Substitutions in a minibinder against a GspH domain protein

The target is a general secretion pathway GspH domain-containing protein, possibly represented here by just one domain. The binder is a 92-residue minibinder.

Target sequence: MGGMQLRSSGKEIANQLRMVRAQAIARGEAQRFVIEPQQHRWQGADGKAGDVSARLQLAFEGAAQLATAPGQGVIEFHPDGGSSGGRIRLQQGSAEWRIDVGWLTGEIRSGPWRGEP

Starting binder sequence: GITIKLKEEGDYVDIDMFVELSKEAKNLENLFKFRRKLSKLAKKYDFEAEGKPNPEKGYLELFMRVKKDDAEKVIEEVLRLLEETGVYHFNQ

The site on the target includes a loop carrying W103, L104 and T105, just after the strand residue G102. It also takes in H78, D80, G82, S83 and S84, and a mostly helical stretch from A63 to L66. All structures and binding outcomes here are computed predictions, and none is measured. Every substitution is made in the binder, and each design is compared with the working design, meaning the best so far, which at first is the starting sequence.

Scored E56L. Predicted verdict: neutral. In a binder loop, the glutamate lies against target A64, whereas the leucine leans on target Q65. Binder A49 also settles against target L104. Trading a charged side chain for a hydrophobic one seems to move the contact without adding to it, and E56 stays.

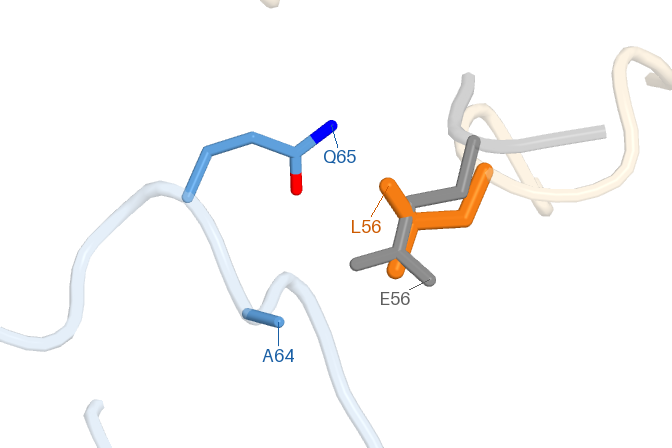
E56L near target A64 and Q65, with the old side chain gray, the new one orange and the target's residues blue. Each close-up shows one of several predicted models, with close polar atoms joined by dashes; the description keeps to bonds found in a majority of the models.

Here R36K keeps predicted binding steady. Both arginine and lysine at this position in the binder's first helix only graze target D80. The positive charge is preserved and the contact is marginal, which may be why the swap matters so little. R36 is kept.

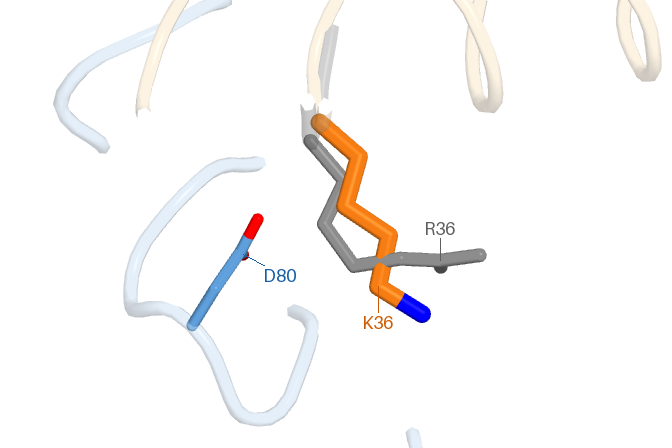
Close-up of R36K with target D80.

The binder carrying F34W is predicted to fall far behind the working design. F34, in the first helix, rests against target W103. With tryptophan there, the binder cannot be placed on the target with confidence, so no new contacts can be described. Both residues are aromatic, but the larger indole may not fit the space beside W103. The phenylalanine stays.

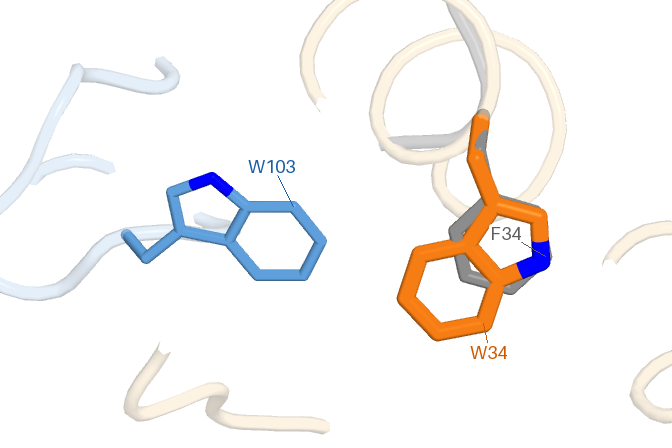
Close-up of F34W with target W103.

Scored S39A. Predicted verdict: little change. The serine, also in the first helix, just brushes target L104, and the alanine makes fuller contact with it. A methyl group is a reasonable neighbor for leucine, but the closer packing brings no clear benefit and is not carried forward.

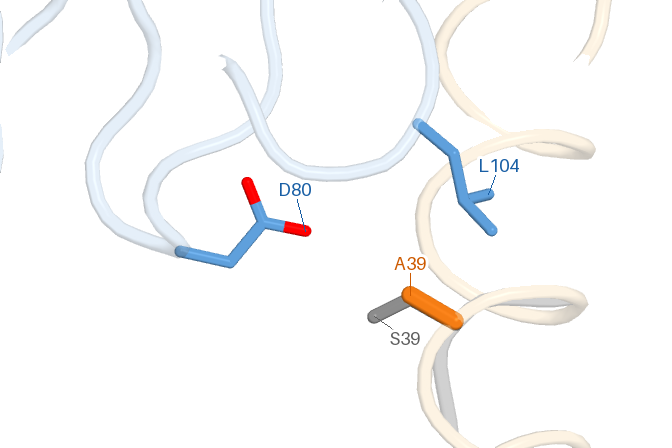
Close-up of S39A with target D80 and L104.

Here P53D sharply lowers predicted binding. P53, in the binder's third strand, sits against target W103, and the aspartate version yields no reliable arrangement of the complex. A proline ring offers a compact nonpolar surface that suits an indole, and it also restrains the backbone. Aspartate provides neither, so either loss could contribute. P53 is retained.

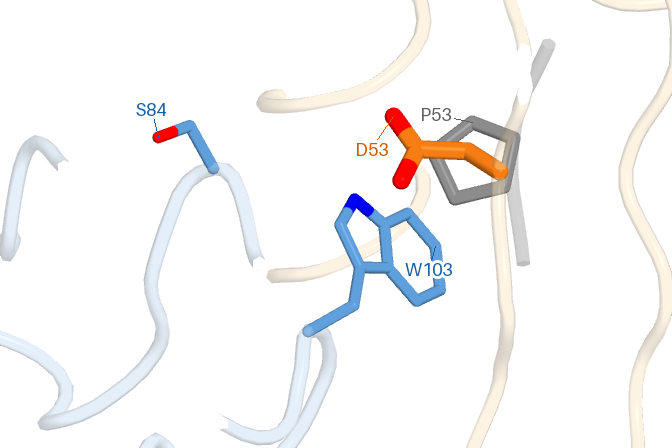
Close-up of P53D with target S84 and W103.

With L38D, the binder underperforms the working design in predicted binding. Old and new side chains both reach from the first helix to target L104. The contact survives, but a leucine pairing becomes a carboxylate against a hydrocarbon. The likely cost is shielding a charge from water with no partner to compensate. L38 stays.

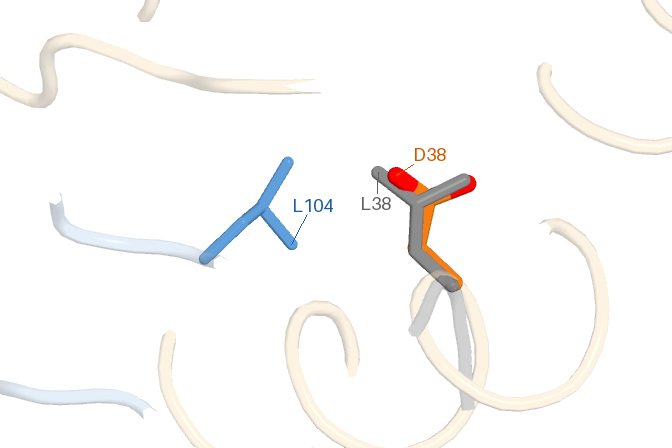
Close-up of L38D with target L104.

Scored A49V. Predicted verdict: loss. The alanine, in the third strand, lightly touches target L104 and T105. Valine presses more firmly on L104, but binder R35 loses its hydrogen bond to target H78. The added bulk may shift the binder enough to disturb that polar contact. The substitution is dropped.

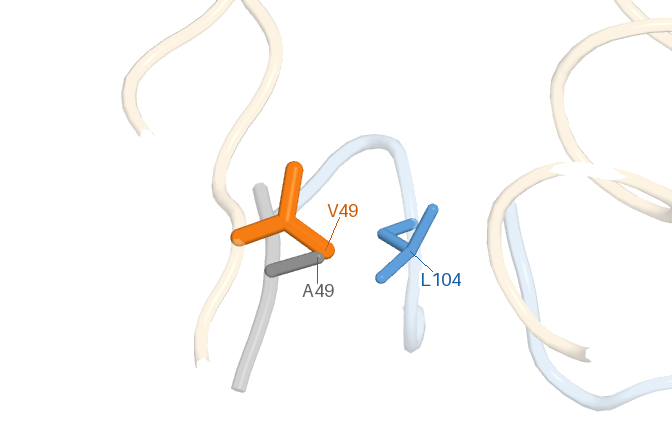
Close-up of A49V with target L104.

Here G51L+P53K lowers predicted binding by a wide margin. Both positions are in the third strand. L51 lies against target W103, which the glycine only skimmed, while K53 has no lasting contact with the target. Binder R35 gains a hydrogen bond to the backbone of target L104, but binder L60 comes off W103. The leucine apparently fails to make up for the lost packing around the indole, although the effects of the two substitutions cannot be separated. Neither is kept.

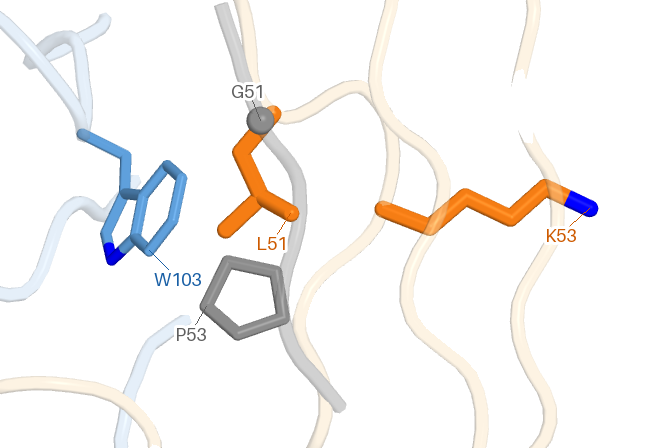
Close-up of G51L+P53K with target W103.

The binder carrying A71V outperforms the working design in predicted binding. Position 71 is in the second helix, and neither alanine nor valine makes sustained contact with the target. The contacts do not explain the gain, though better packing within the binder is one possibility. A71V becomes part of the working design.

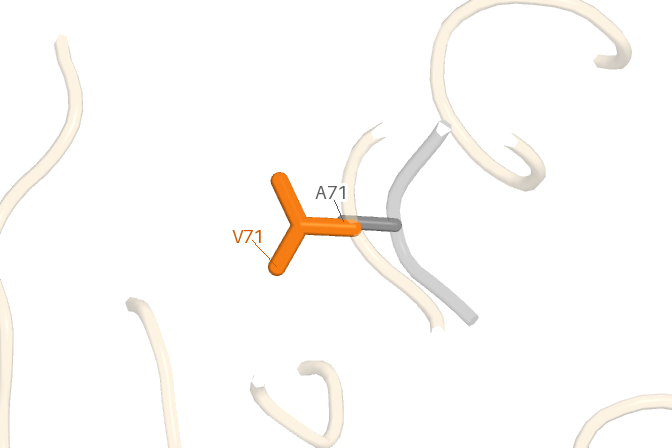
Close-up of A71V, with no target residue near enough to draw.

Scored Y12D+A42V. Predicted verdict: gain. Position 12, in the second strand, stays clear of the target as either tyrosine or aspartate. In the first helix, V42 just reaches target L104, with which the alanine had no stable contact. A little more nonpolar surface beside that leucine could help, but the touch is light and neither substitution is tested alone. The credit belongs to the pair, and both join A71V.

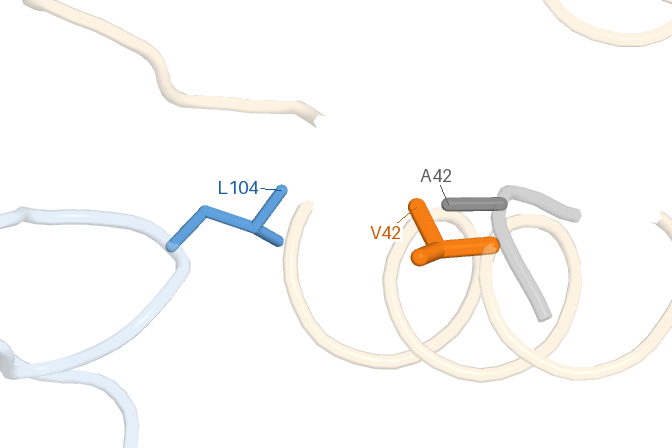
Close-up of A42V with target L104.

Here L62Y lowers predicted binding. The leucine, in the fourth strand, grazes target W103, while the tyrosine grazes target L104 instead. Such faint contacts explain little. A larger side chain with a polar tip may fit less well between the binder's own structure and this hydrophobic loop. L62 stays.

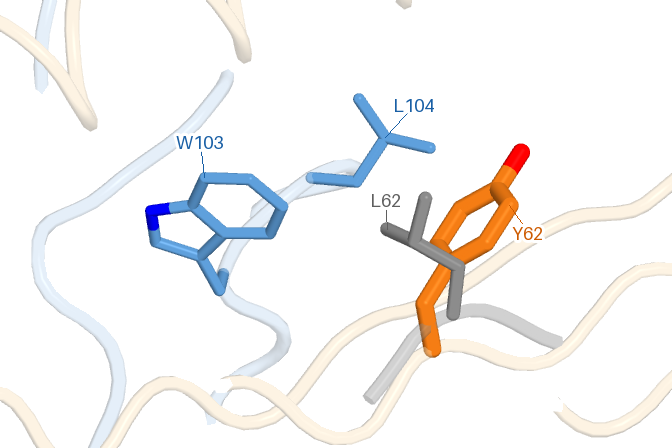
Close-up of L62Y with target W103 and L104.

With A49G, the binder is predicted to bind better than the working design. Like alanine, glycine makes only glancing contact with target L104 and T105, so no new interaction accounts for the result. Together with the earlier loss for valine, it suggests that smaller is better here, perhaps because the third strand can settle more comfortably against the target loop. A49G is carried forward.

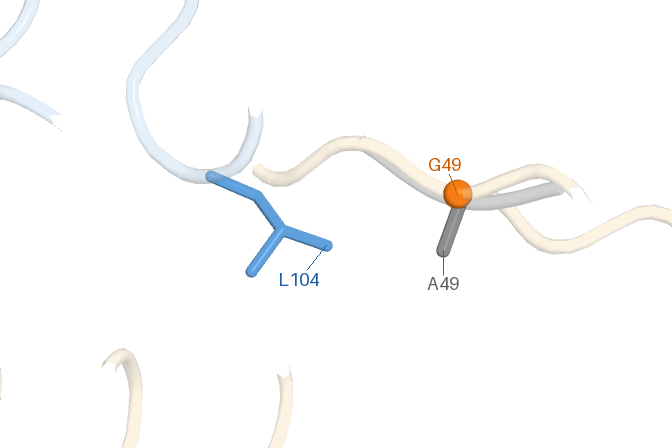
Close-up of A49G with target L104.

Scored S39A again, now alongside Y12D+A42V+A49G+A71V. Predicted verdict: neutral. The serine skims target L104, and this time the alanine only skims both L104 and target D80. In both backgrounds, the interface seems indifferent to the serine hydroxyl. S39 is kept.

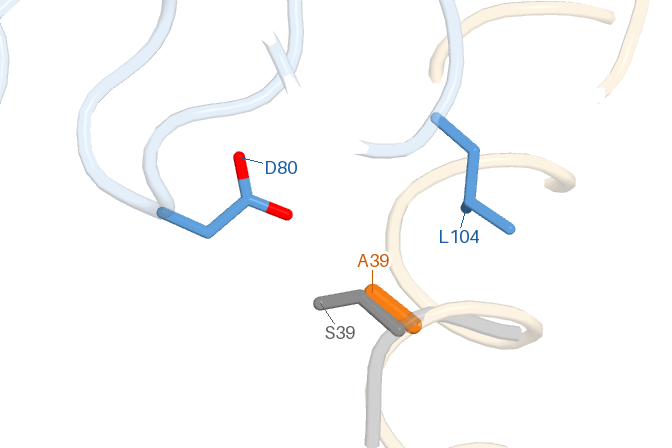
Close-up of S39A in the updated binder, with target D80 and L104.

Here L62R greatly lowers predicted binding. As with tyrosine, the light contact moves from target W103 to target L104, and this time binder L60 also loses its packing against W103. Both replacements are longer and more polar than leucine, and the charged one fares worse. This suggests that L62 helps hold a nonpolar surface in shape despite hardly reaching the target. The leucine is retained.

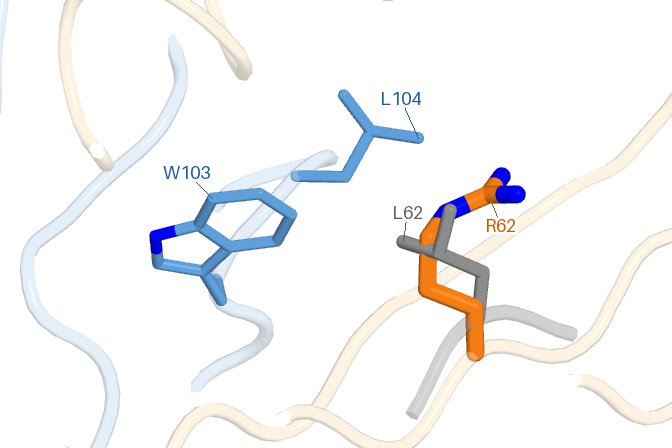
Close-up of L62R with target W103 and L104.

The binder carrying P53F trails the working design in predicted binding. Where proline sits snugly on target W103, phenylalanine only brushes target A63, Q65 and W103. Binder E56, which in the working design now hydrogen-bonds to the backbone of target A64, loses that bond. Since both aspartate and phenylalanine do worse, the position seems to need proline's compact shape or backbone restraint, beyond simply being nonpolar. P53 stays.

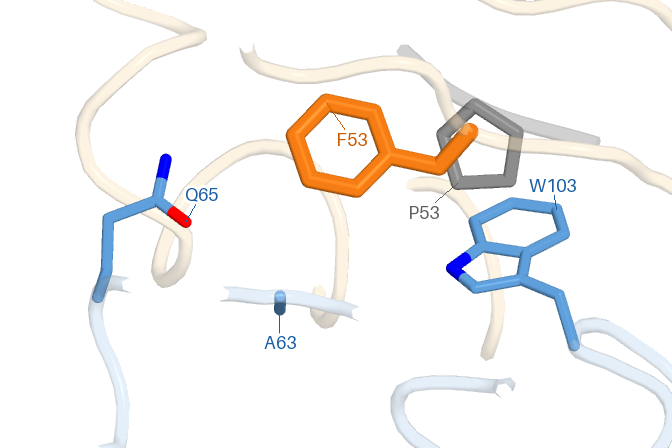
Close-up of P53F with target A63, Q65 and W103.

Scored L28S. Predicted verdict: loss. From the first helix, leucine spans target A63, Q65 and L66, whereas the short, polar serine keeps only a slight touch on Q65. Elsewhere, binder F32 comes off target S84, binder R35 loses its hydrogen bond to target H78, and binder E56 loses its bond to the target A64 backbone. L28 therefore appears to anchor this end of the interface, and it is kept.

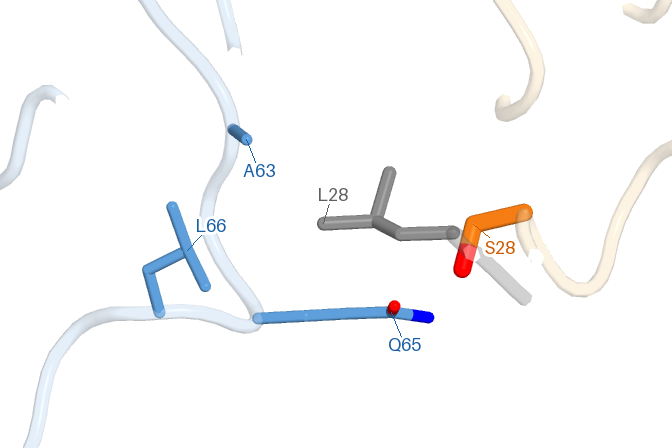
Close-up of L28S with target A63, Q65 and L66.

Here F18H leaves predicted binding about the same. Neither ring at this position in the second strand is in regular contact with the target, which is consistent with the lack of effect. The substitution is not adopted.

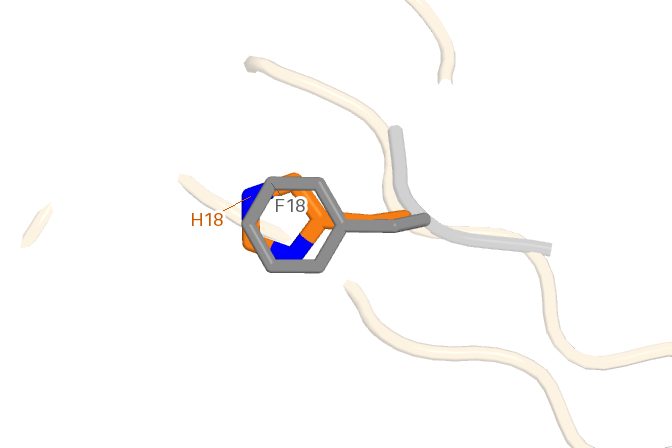
Close-up of F18H, with no target residue near enough to draw.

The best design overall carries Y12D+A42V+A49G+A71V. It is predicted to bind far better than the starting binder, and its interface is modelled with confidence.

Final binder sequence: GITIKLKEEGDDVDIDMFVELSKEAKNLENLFKFRRKLSKLVKKYDFEGEGKPNPEKGYLELFMRVKKDDVEKVIEEVLRLLEETGVYHFNQ

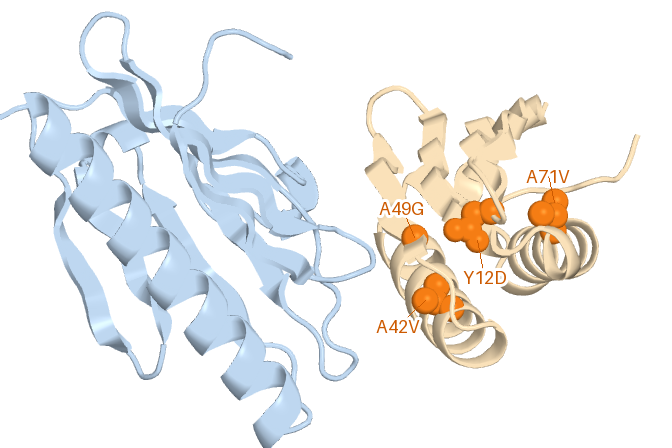
The whole final complex, with the target pale blue, the binder pale orange and the side chains that differ from the start as orange spheres.

For this target, the predictions favor a closely fitted nonpolar surface around its W103 and L104. Binder F34, P53 and L60 pack against W103, and binder L38 meets L104. Phenylalanine is preferred to tryptophan at 34, proline to aspartate or phenylalanine at 53, and leucine to aspartate at 38. Toward the other side of the site, binder L28 supplies the hydrophobic bulk to cover target A63, Q65 and L66, while binder F32 lies on target H78 and S84.

Polar contacts complete the modelled interface. Binder R35 forms a salt bridge with target D80, hydrogen-bonds to target H78 and the S83 backbone, and lies along target H78, G82, W103 and L104, a role suited to a long, positively charged side chain. Binder E50 packs against target G102 and L104 and hydrogen-bonds to target T105 and the backbone from W103 to T105. Neither R35 nor E50 is substituted, so their importance is inferred from contacts. At the edge, the binder's K26 backbone bonds to target Q65, and binder E56 to the target A64 backbone, though leucine at 56 is tolerated in the starting binder.

Around these contacts, the predictions favor glycine at binder position 49, leucine at 62, valine at 71, and D12 together with V42. The conservative swaps at 36 and 39 make little difference. They disfavor putting new charges against the target's W103 and L104, adding bulk at binder positions 34, 49, 53 or 62, and trimming binder L28 to a small polar residue.